Interviewer: What is the target?

Designer: It is S-adenosylmethionine decarboxylase from cyanobacteria, an enzyme of polyamine synthesis. The binder is a nanobody.

Interviewer: Here are the starting sequences.

Target: MECDPTRLTSHHFIAVLPVAQSVYQWREADFVNLLRTAVQQAQLTIVGEAAFSFTPTGVSAVALLAESHIALHFWPEHGKVTIDIHICDYSDRNRQKAETLAQQMTEKLSRSPDPNLQQWQQFSTQG

Nanobody: EVQLVESGGGLVQAGGSLRLSCVASGITLSLYAMAWYRQPPGNERDWVATIAGSVTYYADSVKGRFTVSRDNAKNTLYLQMNSLEPEDTATYYCWDPENEIWGQGTLVTVSS

Modelled complex:
Amino acid sequence: MECDPTRLTSHHFIAVLPVAQSVYQWREADFVNLLRTAVQQAQLTIVGEAAFSFTPTGVSAVALLAESHIALHFWPEHGKVTIDIHICDYSDRNRQKAETLAQQMTEKLSRSPDPNLQQWQQFSTQG
Amino acid sequence: EVQLVESGGGLVQAGGSLRLSCVASGITLSLYAMAWYRQPPGNERDWVATIAGSVTYYADSVKGRFTVSRDNAKNTLYLQMNSLEPEDTATYYCWDPENEIWGQGTLVTVSS
């Protein structure tokens, strides 16, 4: 199969994960540290980050990546984290990295093991 | 069988206090986050408070007036409601987010 380096492929991984008990004690910095660690372990490159604490509750965190982004929101009232991973790919090298990122996020946040990413919706598009 | 049974509701004058209880069976409260919701007459269920371990969260409308707590030995969740207002009138439910199980509810009516 020939690669076309001018074609952009976009990989998307989306989940709603039930959080581990420890996550309820986390603040903005903990979510940012999670993103840094998970992104590094997936061999992706972080170029920026932000977090915000909502009133009355909830935390959003985002990491900008050289390859696009990952964002999450912690919903303590539902006991869940919503996650959106968007990884761009020019040479078919980044799908496995996106899968690894989703696996890392699941292992670190979720109280439900999911090694096959059954709780994730995955799709790819080409432009 | 996992069951959540609320009690302690009733009629109270504005400015008064009530303590609601939610007894769980089939699960251990100390392992999971638990929440209180309320449904005012003719309205949707609104989140009130969550407790997970030693961490608590409150909706803005109840902060400083309501306190969520639990007694692990009795496998019971509590909601202490002080300085009650007519707007607090609702059926109160306990909620287990992990198992997605609601209790039957207990009615609180606050008269002016």

Which site are we discussing?

Designer: On the target, it takes in Pro18 to Gln21, Tyr24 and Gln25, the loop from Thr55 to Thr57, Phe74, Pro76 to Lys80, and Ser110. Numbering runs sequentially along each chain, without an antibody scheme. All structures, and all verdicts on whether an edit helps or hurts binding, are computed rather than measured.

Interviewer: The starting nanobody is the running best as we begin. What does A52P+Y57V do in CDR2?

Designer: Predicted affinity falls. The edits stiffen the backbone and remove an aromatic ring, but neither the start nor this variant has a reliable placement on the target, so contacts cannot explain the drop.

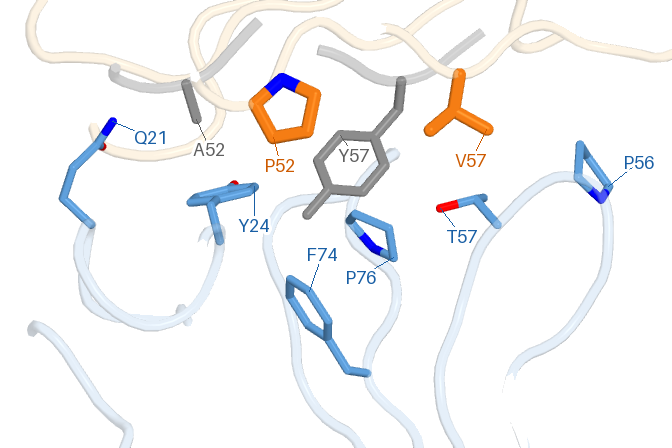
Binder edits A52P+Y57V are shown with target Gln21, Tyr24, Pro56 and Pro76, with old side chains gray, new ones orange and target residues blue. Here and below, any dashes link polar atoms that lie close in one sampled model; the discussion ignores those that don't recur across predictions.

Interviewer: What about P97F, in CDR3?

Designer: It lowers predicted affinity. Phenylalanine offers more surface and gives up proline's backbone constraint, but the binding mode remains uncertain and the cause is unclear.

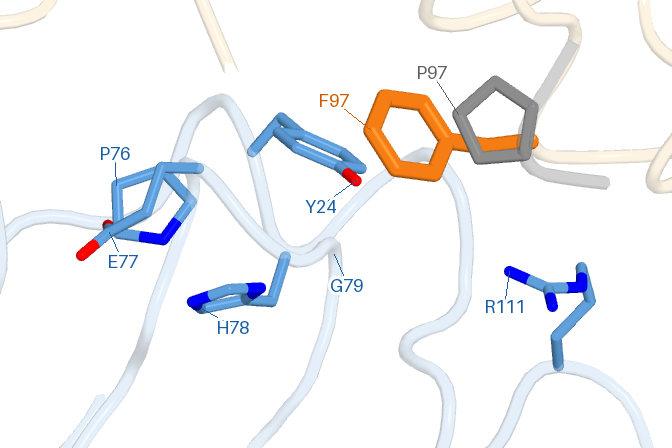
P97F is shown with target Tyr24 and Pro76 to Gly79, with the old binder laid onto the new pose.

Interviewer: And V55L, in CDR2?

Designer: Predicted affinity goes down. Leucine is also hydrophobic, but reaches farther than valine. With no dependable pose for either design, I cannot tie the result to a contact.

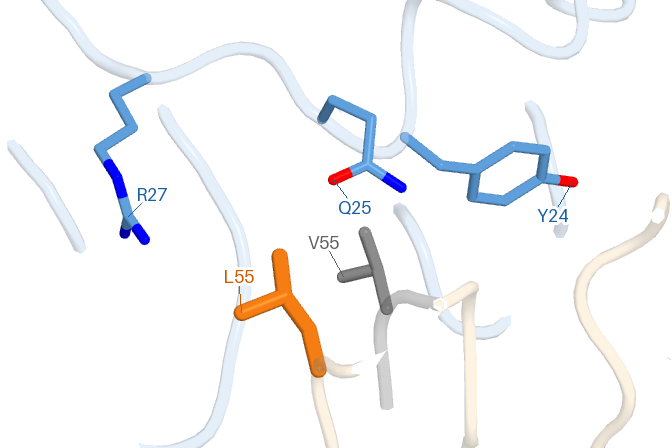
V55L is shown with target Tyr24, Gln25 and Arg27.

Interviewer: How does E98W fare in CDR3?

Designer: Predicted affinity rises sharply, and this variant becomes the running best. The nanobody now has a well-defined pose, with its Trp98 resting against target Pro18, Val19 and Ser110. A broad indole ring probably suits that largely nonpolar patch better than a charged glutamate, which is costly to remove from water.

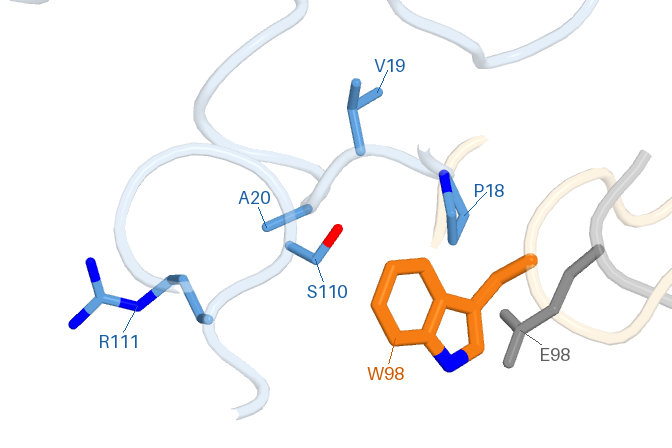
E98W is shown with target Pro18, Val19, Ala20 and Ser110.

Interviewer: With Trp98 in place, what comes of T28I+G53P?

Designer: The pair brings predicted affinity down. Binder position 28, in CDR1, has no lasting target contact before or after. In CDR2, Gly53 has a backbone hydrogen bond to target Gln21 that Pro53 lacks. Binder Ser30 also loses its backbone bond to Gln21, while binder Val55 and Tyr57 lose their packing against target Gln25 and Tyr24, respectively. These losses may explain the fall, though I cannot divide it between the edits.

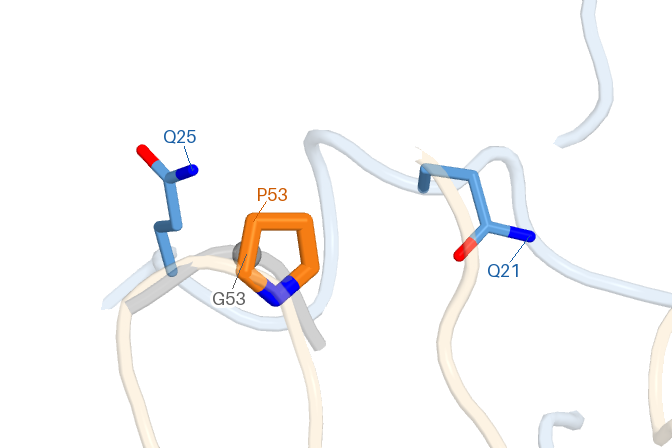
G53P is shown with target Gln21 and Gln25.

Interviewer: What happens with L29V+M34L+G53P?

Designer: Predicted affinity rises, making this the running best. None of the edited residues holds a steady target contact, and the same contacts disappear as in the previous variant. This time others replace them: binder Tyr32 lies against target Gln21, the backbone of binder Ala33 hydrogen-bonds to Gln21, and binder Ser54 bonds to target Gln25. The hydrophobic swaps at 29 and 34 may reshape CDR1 from within. G53P appears in both a fall and a rise, so its own contribution is unresolved.

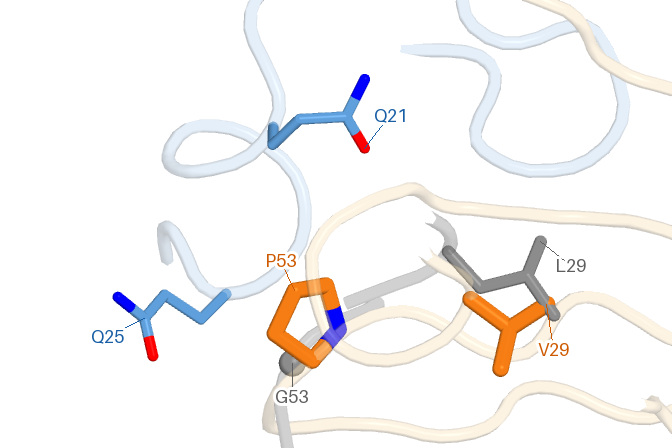
G53P and L29V are shown with target Gln21 and Gln25.

Interviewer: From there, what does A33T+T50D+S54L give?

Designer: A steep fall in predicted affinity, and the pose becomes unreliable. In the running best, binder Ala33 and Thr50 both sit against target Tyr24, Ala33 bonds to Gln21, and Ser54 bonds to Gln25. Threonine may crowd position 33, aspartate puts a charge beside the aromatic ring, and leucine has no hydroxyl to offer. Any of these could be responsible.

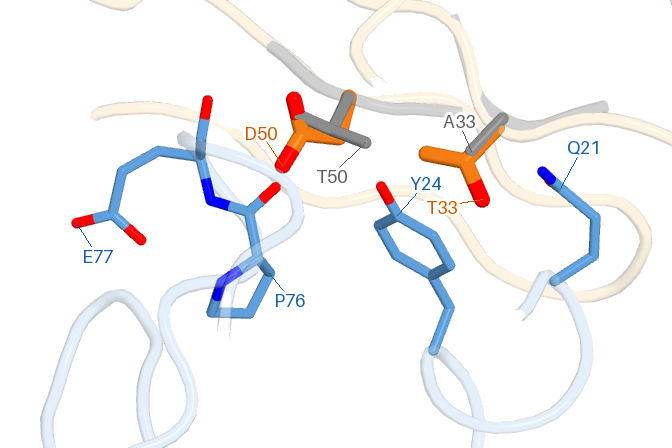
A33T and T50D are shown with target Gln21, Tyr24, Pro76 and Glu77, with the variant laid onto the earlier design's pose.

Interviewer: How about L31G+A52G?

Designer: Predicted affinity climbs, and both glycines join the running best. Binder position 31 only grazes target Gln21 either way, and position 52 goes from packing against target Tyr24 to just brushing it. The gains are nearby: binder Pro53 now presses against Gln21 and Tyr24, while binder Val55 moves from Tyr24 to Gln25. Removing side chains may let the loops settle closer, although neither edit can take the credit alone.

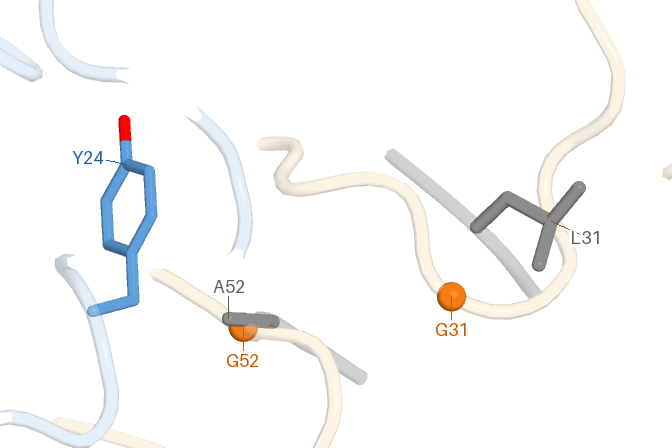
A52G and L31G are shown with target Tyr24.

Interviewer: What is the effect of T50P+G52S, both in CDR2?

Designer: Predicted affinity drops heavily, leaving no trustworthy pose. Binder Thr50 normally contacts target Tyr24 and Pro76 and hydrogen-bonds to the backbone of Pro76. Proline removes its hydroxyl and constrains the chain, while serine adds a side chain where Gly52 skims Tyr24. Either could disturb the fit.

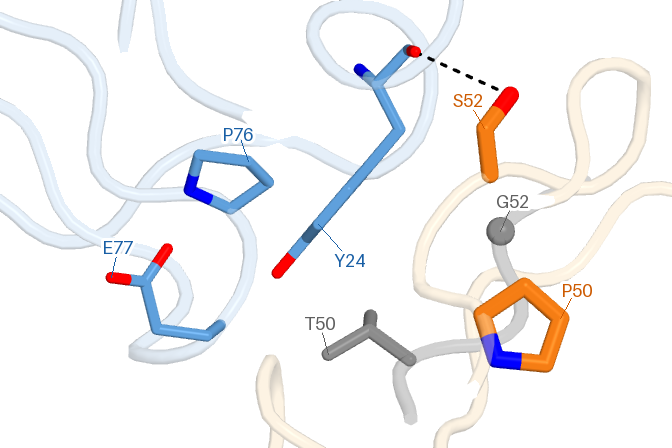
T50P+G52S is shown with target Tyr24, Pro76 and Glu77.

Interviewer: And P53L by itself?

Designer: That causes a large fall in predicted affinity. Where binder Pro53 lies against target Gln21 and Tyr24, leucine lies against Tyr24 and Gln25 and makes a backbone-to-backbone hydrogen bond with Tyr24. Binder Trp98 even picks up target Ala20. However, binder Ser54 and Val55 lose their hold on Gln25, and binder Tyr57 loses its bond to the Tyr24 backbone. I infer that proline shapes the loop for its neighbors, and that leucine's new contacts do not make up for this.

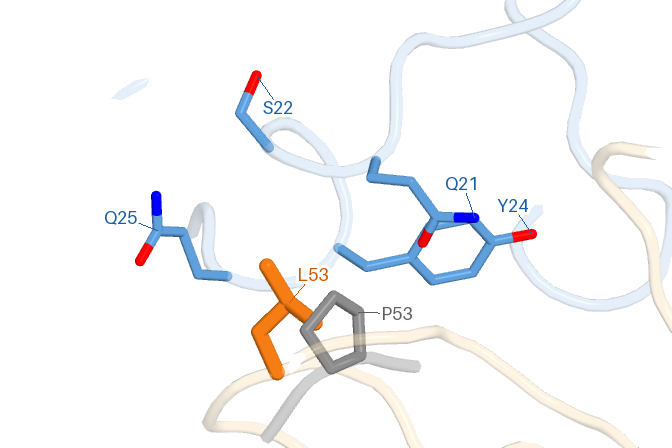
P53L is shown with target Gln21, Ser22, Tyr24 and Gln25.

Interviewer: Next door, what does S54G do?

Designer: It raises predicted affinity and is carried into the running best. Binder Ser54's hydrogen bond to target Gln25 goes, and glycine makes only glancing contact. In exchange, the backbone of binder Pro53 bonds to Gln25, and binder Val55 regains target Tyr24. Glycine's small size and backbone freedom probably let the turn fit more closely, so giving up a hydrogen bond can be worthwhile.

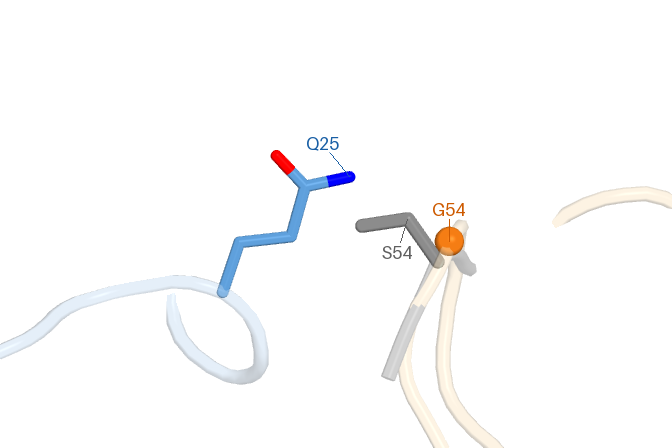
S54G is shown with target Gln25.

Interviewer: Where does Y32S+P53Y+Y58D lead?

Designer: Predicted affinity plunges, and the placement is no longer dependable. Serine removes the binder Tyr32 ring that lies against target Gln21. Tyrosine replaces the compact Pro53, which meets Gln21, Tyr24 and Gln25, and aspartate adds charge where binder Tyr58 brushes target Pro56. The result agrees with a preference for proline at 53 in this loop, but does not isolate it.

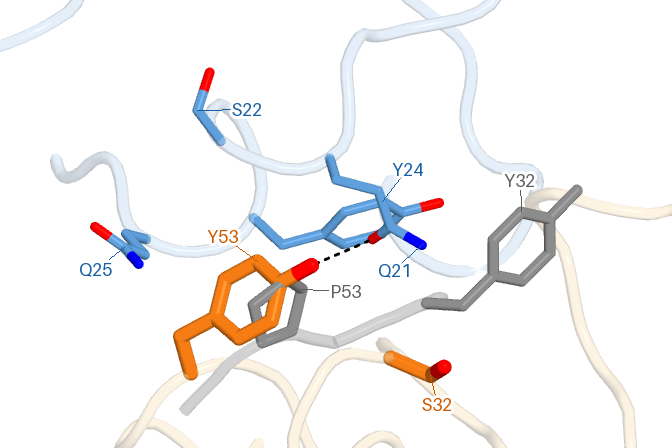
P53Y and Y32S are shown with target Gln21, Ser22, Tyr24 and Gln25.

Interviewer: What about G52N+G54I?

Designer: Predicted affinity is far lower, with no clear binding mode. Binder Gly52 and Gly54 only lightly touch target Tyr24 and Gln25, respectively. Their value may lie in the room and backbone angles they allow, which asparagine and the branched isoleucine could restrict.

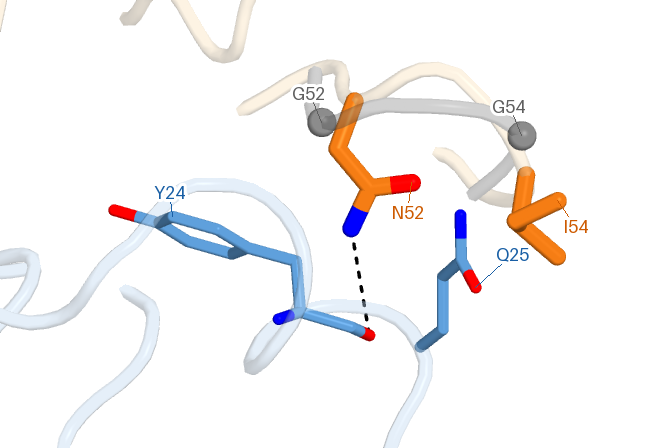
G52N+G54I is shown with target Tyr24 and Gln25.

Interviewer: And G52A+P53G?

Designer: Restoring those starting residues cuts predicted affinity sharply and leaves the pose uncertain. A methyl group returns beside target Tyr24, and the proline ring that rests against Gln21 and Tyr24 is gone. The Ala52 and Gly53 pair gives a defined pose in the earlier E98W variant, so its effect seems to depend on the surrounding loop residues.

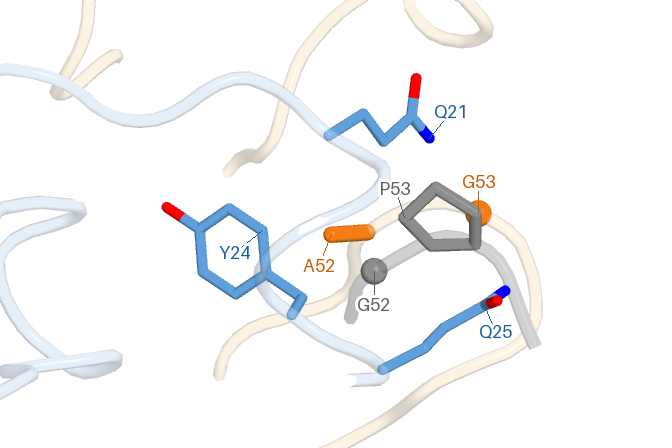
G52A+P53G is shown with target Gln21, Tyr24 and Gln25.

Interviewer: In CDR1, how does G31Q turn out?

Designer: Predicted affinity falls. Like glycine, glutamine here scarcely reaches target Gln21. Yet binder Pro53 loses its packing with target Tyr24, and binder Trp98 loses target Ser110. A side chain at 31 may therefore shift how the loops sit, which also fits the earlier rise when Leu31 gives way to glycine alongside A52G.

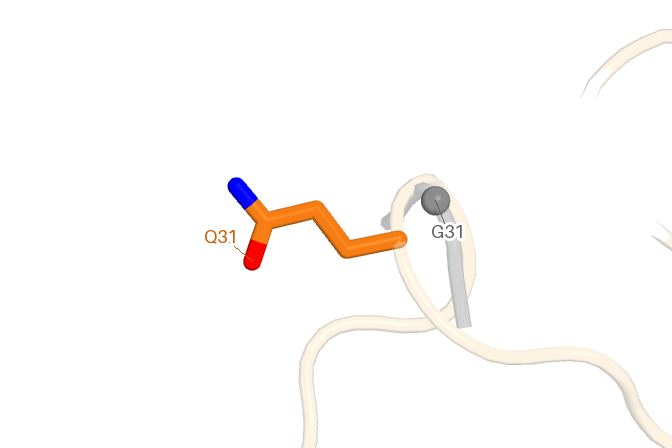
G31Q is shown with no target residue close enough to be drawn.

Interviewer: What does P97S do in CDR3?

Designer: Predicted affinity suffers a large drop, and the pose cannot be trusted. Binder Pro97 has only faint contact with target Tyr24, His78 and Gly79, so direct contacts explain little. Its rigid ring may position Trp98, which would also fit the fall with phenylalanine, although that variant lacks the tryptophan and points to a broader role in shaping the loop.

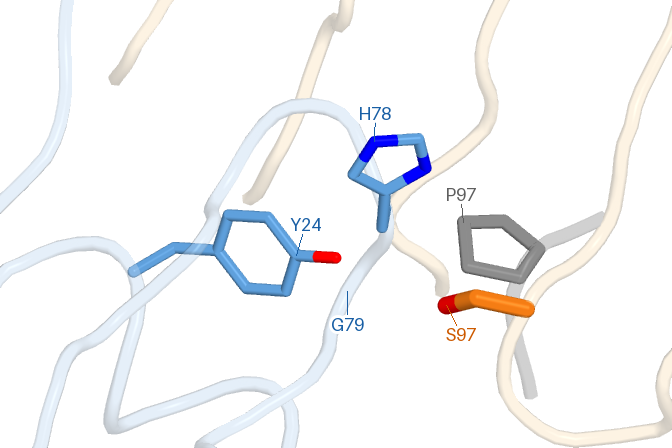
P97S is shown with target Tyr24, His78 and Gly79.

Interviewer: And A33L+Y58N?

Designer: Predicted affinity falls a long way, again without a reliable pose. Binder Ala33 fits against target Tyr24 while its backbone bonds to Gln21, and leucine may be too large there, as threonine may be. Asparagine also removes binder Tyr58's light touch on target Pro56, so the blame cannot be assigned to one edit.

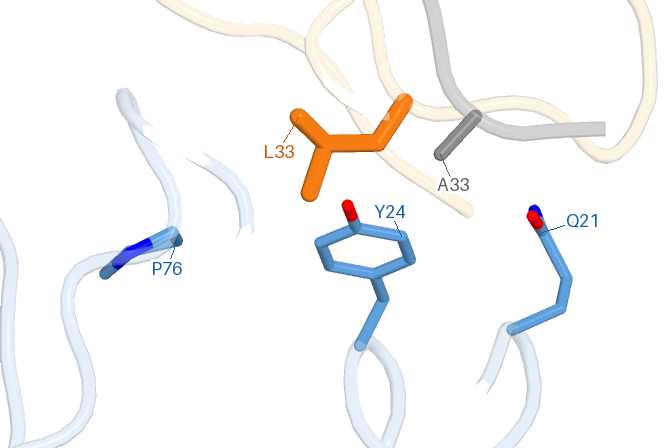
A33L is shown with target Gln21, Tyr24 and Pro76.

Interviewer: Which design is best overall?

Designer: The S54G variant, which carries L29V+L31G+M34L+A52G+G53P+S54G+E98W. Its predicted affinity is far above the start's, and its interface is modelled with confidence.

Final nanobody: EVQLVESGGGLVQAGGSLRLSCVASGITVSGYALAWYRQPPGNERDWVATIGPGVTYYADSVKGRFTVSRDNAKNTLYLQMNSLEPEDTATYYCWDPWNEIWGQGTLVTVSS

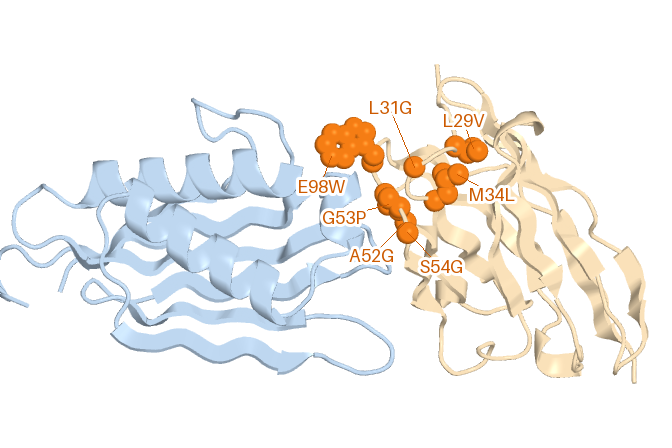
The whole final complex is shown with the target pale blue, the binder pale orange and side chains that differ from the start as orange spheres.

Interviewer: So what does this target want from a binder?

Designer: The predictions favor a large aromatic residue, Trp98, against target Pro18, Val19 and Ser110, with Pro97 before it. They also favor a close fit around target Gln21, Tyr24 and Gln25. The binder supplies this with aromatic Tyr32, small Ala33, hydroxyl-bearing Thr50, rigid Pro53, compact Val55 and aromatic Tyr57. Glycines at 31, 52 and 54 appear to give those residues room to settle.

Other modelled contacts are not tested by any edit. Binder Tyr37 hydrogen-bonds to the backbone of target Glu77, binder Trp47 lies against Thr57 and Glu77, and binder Asp60 meets Pro56. Binder Trp95 contacts His78, and binder Glu100 forms a salt bridge with Lys80.

The predictions argue against glutamate at 98, replacing either proline in the final loops, and adding side chains at those glycines. Bulk at 33 and aspartate or proline at 50 also look unfavorable, though that evidence, like the evidence at 52, comes only from combined edits.